Fitting a nanobody to a bacterial ABM domain

The surface covered by this nanobody was a patch of helix, strand and loop on a bacterial ABM domain-containing protein. Methionines, prolines and aromatic rings made much of it greasy, with a few charged and polar side chains among them.

Target sequence: MNMTTLLYAEIRLKADMKDEFLDLVNSPEGFPITKSKPGFISAETAISTDESGQNTFHLWEKWEKMEDFENYMQDPNRNPECEFMQKWGSTMDGPPKMIFPELLDL

Starting nanobody: QVQLVETGGGLVQPGGSLRLSCTASGFDVKDGLLTWYRQAPGKQRELVAVIRGGNGNTNYTDSVRGRFTISRDNTKNMVYLQMNSLKPEDTAVYYCNVFGLFSWGQGTQVTVSS

In silico complex, binder last:
Amino acid sequence: MNMTTLLYAEIRLKADMKDEFLDLVNSPEGFPITKSKPGFISAETAISTDESGQNTFHLWEKWEKMEDFENYMQDPNRNPECEFMQKWGSTMDGPPKMIFPELLDL
Amino acid sequence: QVQLVETGGGLVQPGGSLRLSCTASGFDVKDGLLTWYRQAPGKQRELVAVIRGGNGNTNYTDSVRGRFTISRDNTKNMVYLQMNSLKPEDTAVYYCNVFGLFSWGQGTQVTVSS
Repeated sequence: MNMTTLLYAEIRLKADMKDEFLDLVNSPEGFPITKSKPGFISAETAISTDESGQNTFHLWEKWEKMEDFENYMQDPNRNPECEFMQKWGSTMDGPPKMIFPELLDL
Repeated sequence: QVQLVETGGGLVQPGGSLRLSCTASGFDVKDGLLTWYRQAPGKQRELVAVIRGGNGNTNYTDSVRGRFTISRDNTKNMVYLQMNSLKPEDTAVYYCNVFGLFSWGQGTQVTVSS
């Protein structure tokens, strides 16, 4: 059966931080690192905006297996204390929702 | 305000057990990627165990697999680390963290000595 790992992440953004958040995602330490990791398959991203004007970043990520995602999360640029994670986290309105749904073949 | 507070550390003999608790506020543990880290004297902080949002699946670093169990109580908004068969090399300050939080609590000291 399919052992592909699917991550769904939902990141609420602080007011007026959308452009900075996206700049960090596009920076060399952001999504380019994710895409370079062994086992990375694909990602789809989106922004939604609620009635209060709060932006939320949505991410669906596929990895060949959970071990590949876990190895990626140990990259030095994903250490909670590193400069990139400090900056990127400062744009978020709280911790992301991060769940791993079962991938379906419908 | 997002906060994680660690408790339950102590002094224990080799082979003993301890349960650490992490009290979360400002977010729901059921949705986050919750992790226990530890830092021994003179070493960098290392990942110990993780529990994933949604399905609650877990994973462990090799040195603790089979001895430690991470779990959560979504109604109390708490995460636990059950530590069995403790060894001197498990001596460290243990920290609870969630992905997206970029500060550390005080941690809780675990000391395993004869």

Numbering runs sequentially along each chain and follows no antibody scheme. Of the nanobody's binding loops, CDR1 lay along the target's P95, K97 and M98, CDR2 met M66, E70 and F100, and CDR3 reached M73, M85 and Q86.

All structures and binding effects here were computed, and experiments would be needed to confirm them. Each variant was built on the best design so far, the incumbent, and replacements always refer to the nanobody.

1. L33I and F99Y changed a CDR1 leucine that touched target M98 and a CDR3 ring that lay among M73, M85, W88, P96 and M98. With these replacements, the predicted complex stayed about as strong as before, and the starting design remained the incumbent. I33 added target F69 and F100, but Y99 lost W88 and P96, and a backbone hydrogen bond to M98 disappeared. Gains and losses may have cancelled.

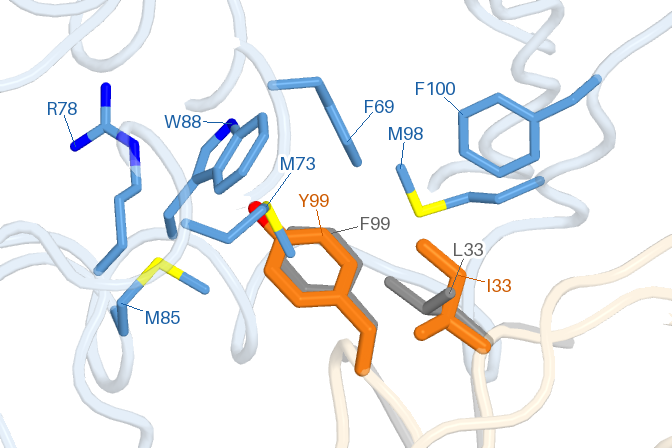
L33I and F99Y, with old side chains in gray, new ones in orange, and target residues including F69, M73 and M98 in blue. In every panel, a dashed line is a polar contact in that particular model; the discussion ignores those that don't recur across predictions.

2. V98L and F102I altered CDR3, where V98 rested on target P95 and F102 on P80, M85, Q86 and G89. The pair yielded a binder predicted to grip less firmly than the incumbent, and was dropped. L98 still met P95, but I102 gave up P80 and M85, and the binder's F99 lost target W88 and P96. A looser seating of CDR3 was a plausible cause.

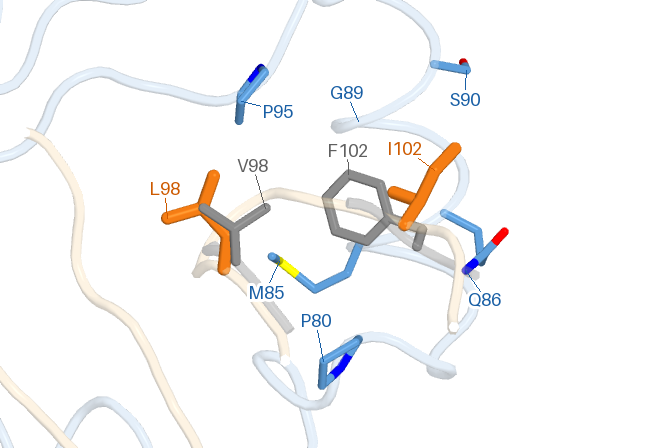
V98L and F102I near target P80, M85, Q86 and P95.

3. L33I returned alongside F102A, replacing the leucine on target M98 and the ring spanning P80, M85, Q86 and G89. The modelled complex bound more tightly, and this variant became the incumbent. I33 reached target F69, M98 and F100, while A102 touched only Q86, and CDR2 lost two hydrogen bonds to the target's backbone. Isoleucine may have filled the hydrophobic patch better while alanine eased crowding, though neither was tested alone.

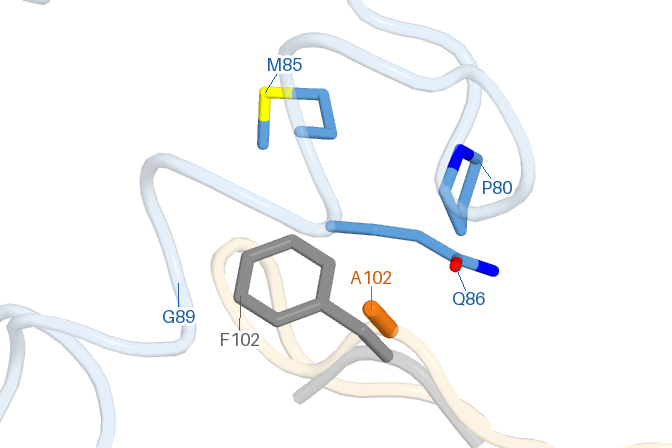
F102A beside target P80, M85, Q86 and G89.

4. R52L replaced a CDR2 arginine that lay on target M66 and F100 and formed a salt bridge with E70, while L101W replaced a CDR3 leucine that grazed P80. With both included, the binder was expected to outbind the incumbent, and both were kept. L52 held M66 and F100 without the salt bridge, and W101 settled on target G94 and P95. A broad ring can lie closely against glycine and proline, which may have helped outweigh the lost charge pair.

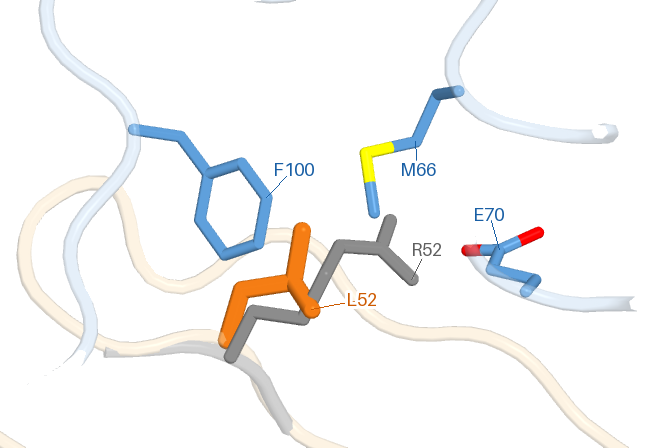
R52L beside target M66, E70 and F100.

5. F27V shrank a CDR1 residue on target P95, and A102V enlarged the alanine on Q86. After these replacements, the computed strength of the complex was about the same, so the incumbent stayed. V27 still touched P95, and V102 added target M85 and G89. Either both positions were tolerant or the changes offset each other.

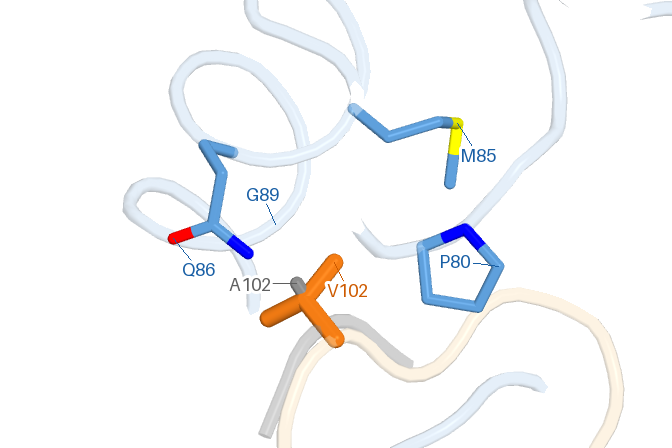
A102V with target P80, M85, Q86 and G89.

6. F99Y and A102P changed the ring that now lay against target Y72, M73, R78 and M98, and the alanine on Q86. They yielded a binder predicted to grip about as firmly as the incumbent, and were not kept. Y99 lost Y72, while P102 added target G89 and retained a backbone hydrogen bond to Q86. Tyrosine apparently preserved enough of the ring's packing.

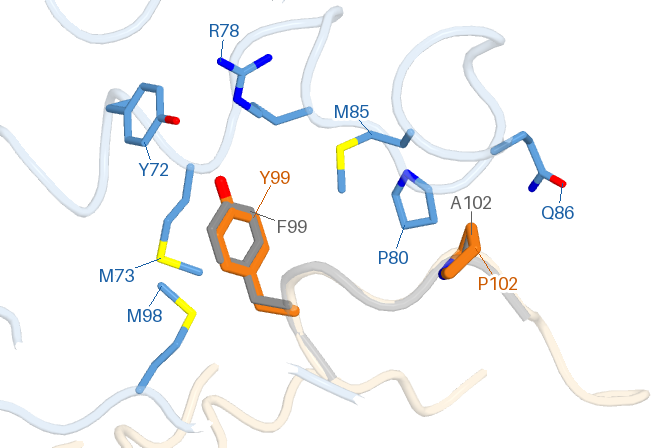
F99Y and A102P near target Y72, M73, R78, Q86 and M98.

7. F27Y and G32R altered CDR1, where F27 sat on target P95 and G32 brushed P96 and M98. The modelled complex bound about as tightly as the incumbent, which stayed. Y27 kept P95, while R32 lay against target P96 and K97 and hydrogen-bonded to the backbone of P95 and P96. The cost of stripping water from arginine may have consumed what those bonds offered.

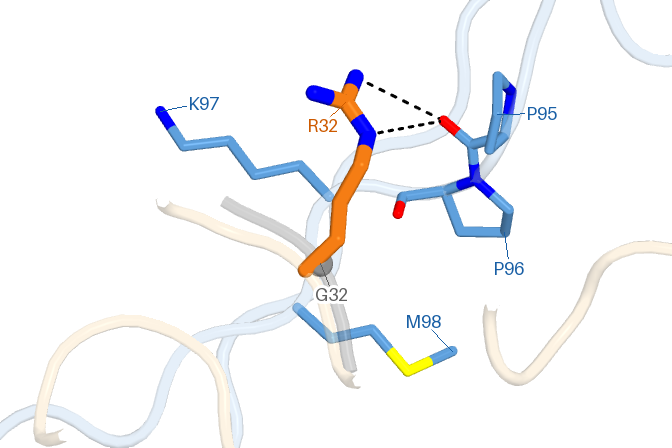
G32R alongside target P95, P96, K97 and M98.

8. I33S replaced the isoleucine then touching target F69, M73, M98 and F100, and G100A replaced a CDR3 glycine that skimmed M85, M92 and P96. With this pair, the binder was expected to fall far short of the incumbent, and it was discarded. A100 reached target W88, but S33 scarcely met its patch, and the binder's F99 and A102 lost M98 and Q86 respectively. A small polar serine probably left the greasy surface poorly covered.

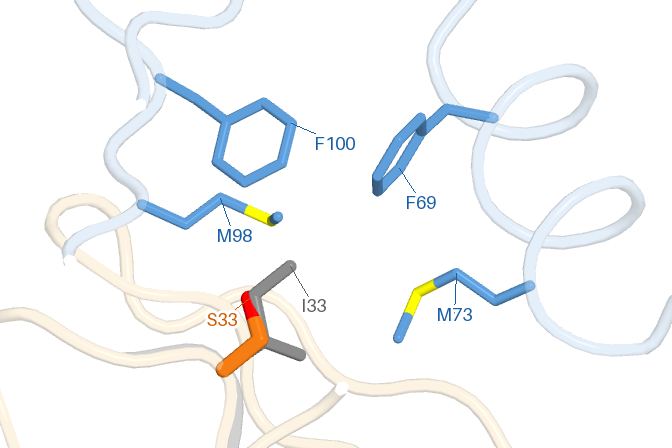
I33S facing target F69, M73, M98 and F100.

9. L52V shortened the leucine on target M66 and F100, and F99I removed the ring on Y72, M73, R78 and M98. Owing to these replacements, the predicted complex weakened greatly, and neither was kept. V52 retained both partners, whereas the new isoleucine lost Y72 and R78. That suggested the missing ring was the larger problem, since a short branched chain lacks its reach and flat face.

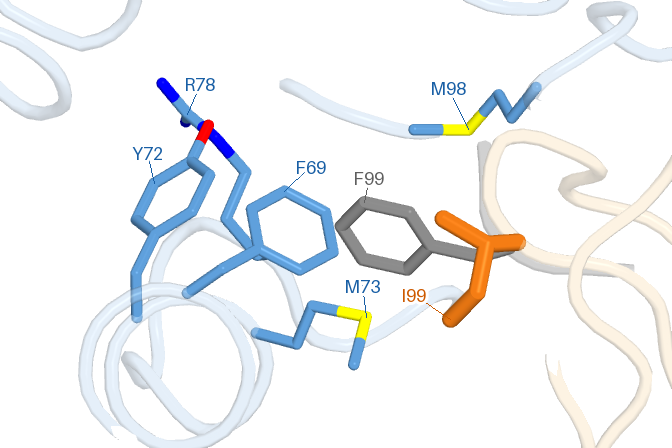
F99I among target F69, Y72, M73, R78 and M98.

10. F27Y and I33V changed the ring on target P95 and the isoleucine on F69, M73, M98 and F100. The resulting binder had a predicted grip about as firm as the incumbent's and did not displace it. Y27 added a hydrogen bond to the backbone of target P96, and V33 lost only F69. Valine seemed to preserve most of the hydrophobic cover that serine had not.

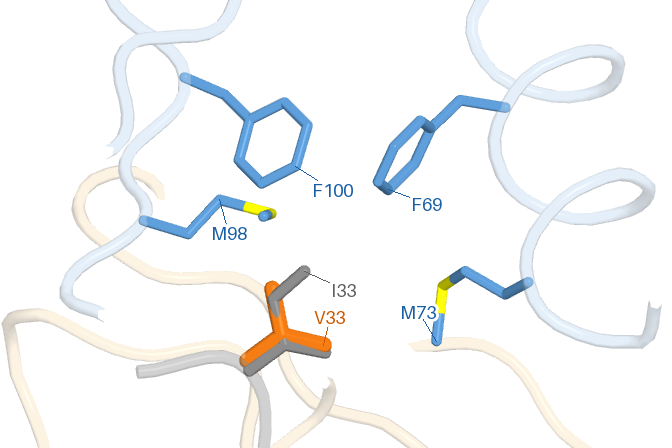
I33V facing target F69, M73, M98 and F100.

11. F27L and W101I removed two aromatic side chains from target P95, the tryptophan having also covered G94. The modelled complex bound less tightly than the incumbent and was set aside. Both new residues touched P95, but I101 missed G94, and the binder's V98 slipped off P95. Since an earlier variant had tolerated valine at position 27, losing the tryptophan was the likelier cause.

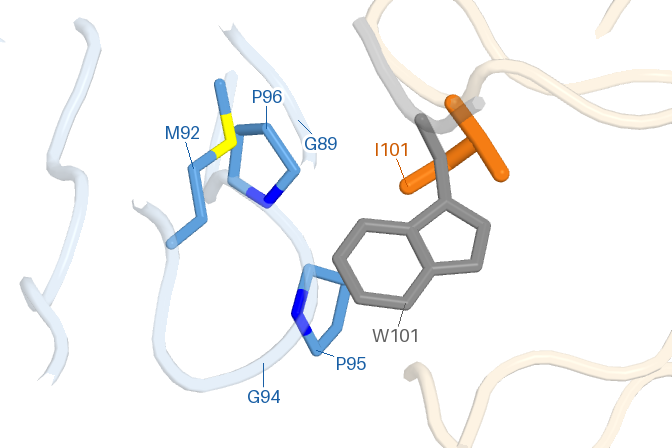
W101I near target M92, G94 and P95.

12. F99Y and G100A changed the ring on target Y72, M73, R78 and M98 and the glycine that skimmed M85, M92 and P96. With both present, the binder was expected to track the incumbent closely, and neither was adopted. Y99 kept only M73 and M98, while A100 again met target W88. Alanine's acceptability here pointed to serine as the main liability in variant 8.

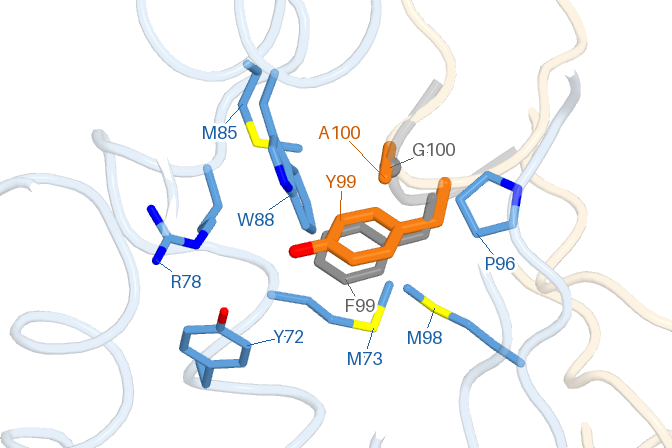
F99Y and G100A near target M73, R78, W88 and M98.

13. I33F enlarged the residue on target F69, M73, M98 and F100, while N59A removed a CDR2 asparagine hydrogen-bonded to E70. Owing to the pair, the computed complex weakened sharply, and the incumbent stood. F33 lost F100, A59 hardly reached E70, and the binder's F99 lost target Y72 and R78. Crowding by the new ring, the missing hydrogen bond, or both could have been responsible.

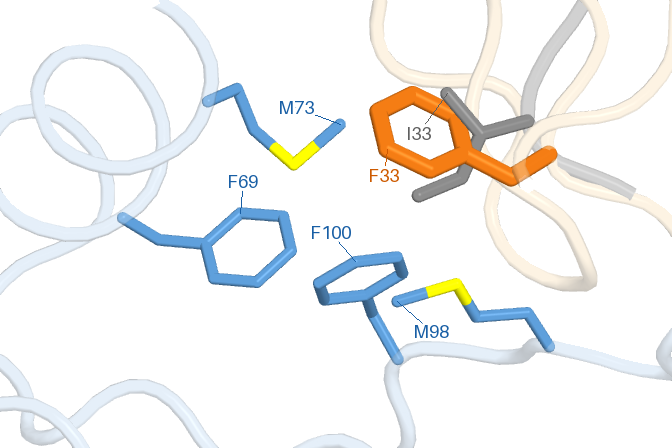
I33F facing target F69, M73, M98 and F100.

14. G32V replaced the glycine that brushed target P96 and M98, and N57R replaced a CDR2 asparagine with no lasting target contact. They yielded a binder predicted to grip more firmly, which became the incumbent. V32 made only glancing contacts, but R57 lay on target M66 and formed a salt bridge with E70, and the binder's W101 gained M92. Restoring a positive partner for E70 was the most visible explanation, although valine may also have helped by stiffening CDR1.

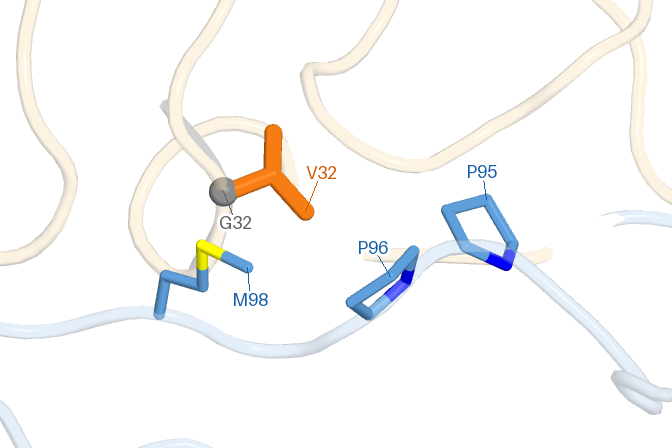
G32V beside target P95, P96 and M98.

15. F99L and A102G trimmed the ring on target Y72, M73, R78 and M98 and the alanine on Q86. The modelled complex bound less tightly than the incumbent, so both were dropped. L99 lost Y72 and R78, as isoleucine had, and G102 made no persistent contact. Reduced packing and a more flexible CDR3 may both have contributed.

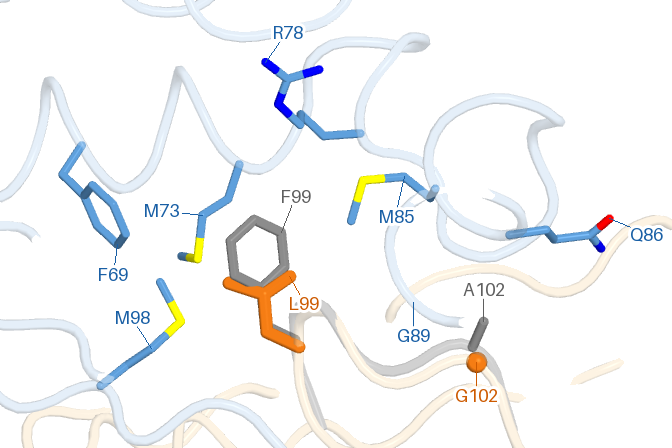
F99L and A102G near target M73, R78, Q86 and M98.

16. G54Y changed a CDR2 glycine that grazed target I99, and W101K changed the tryptophan covering M92, G94 and P95. With these included, the binder was expected to underperform the incumbent by a wide margin, and it was discarded. Y54 rested on target I99, but K101 found no stable partner. A flexible, charged lysine was probably a poor substitute on that nonpolar loop.

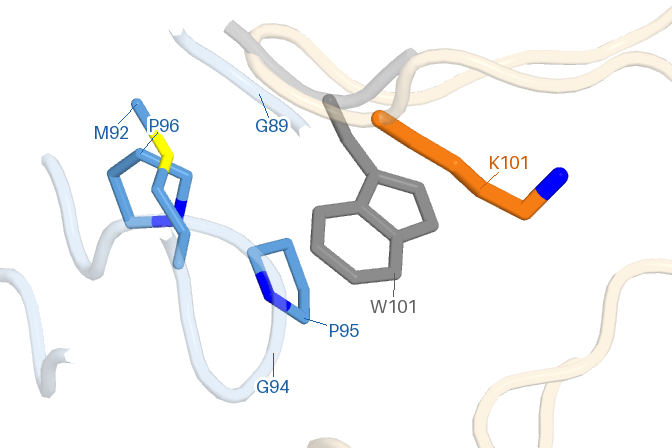
W101K near target M92, G94 and P95.

The best design overall was variant 14, carrying G32V, L33I, R52L, N57R, L101W and F102A. It was predicted to bind far better than the starting nanobody, with a confidently modelled interface.

Final nanobody: QVQLVETGGGLVQPGGSLRLSCTASGFDVKDVILTWYRQAPGKQRELVAVILGGNGRTNYTDSVRGRFTISRDNTKNMVYLQMNSLKPEDTAVYYCNVFGWASWGQGTQVTVSS

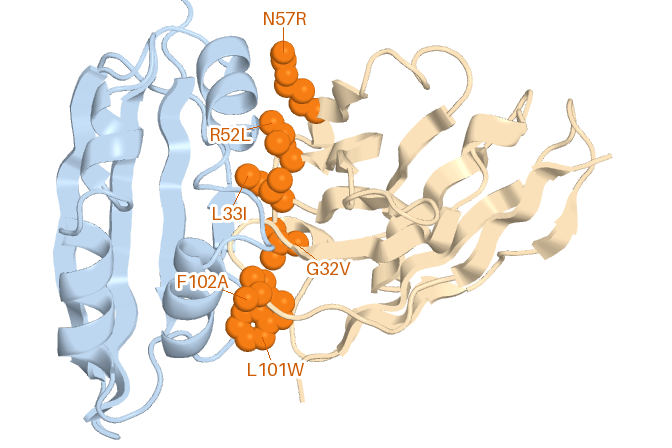
The whole final complex, with the target in pale blue, the binder in pale orange and side chains that differ from the start as orange spheres.

The predictions favored well-fitted hydrophobic cover at the center of the site. That meant isoleucine or valine at binder position 33 over target M73, M98 and F100, phenylalanine or tyrosine at 99 against M73 and M98, and tryptophan at 101 across M92, G94 and P95. Leucine at 52 suited target M66 and F100, a compact residue such as alanine sufficed at 102, and position 27 was permissive.

Around that center, the favored design paired its R57 and N59 with target E70 and its framework R45 with E81, while its D31 made a backbone hydrogen bond to M98 and its W104 rested on P80 and E81.

The predictions disfavored variants carrying serine or phenylalanine at binder position 33, isoleucine or leucine at 99, isoleucine or lysine at 101, isoleucine or glycine at 102, or alanine at 59. Because replacements came in pairs, each of these preferences remained an inference, best supported for keeping aromatic rings at 99 and 101 and a medium-sized branched side chain at 33.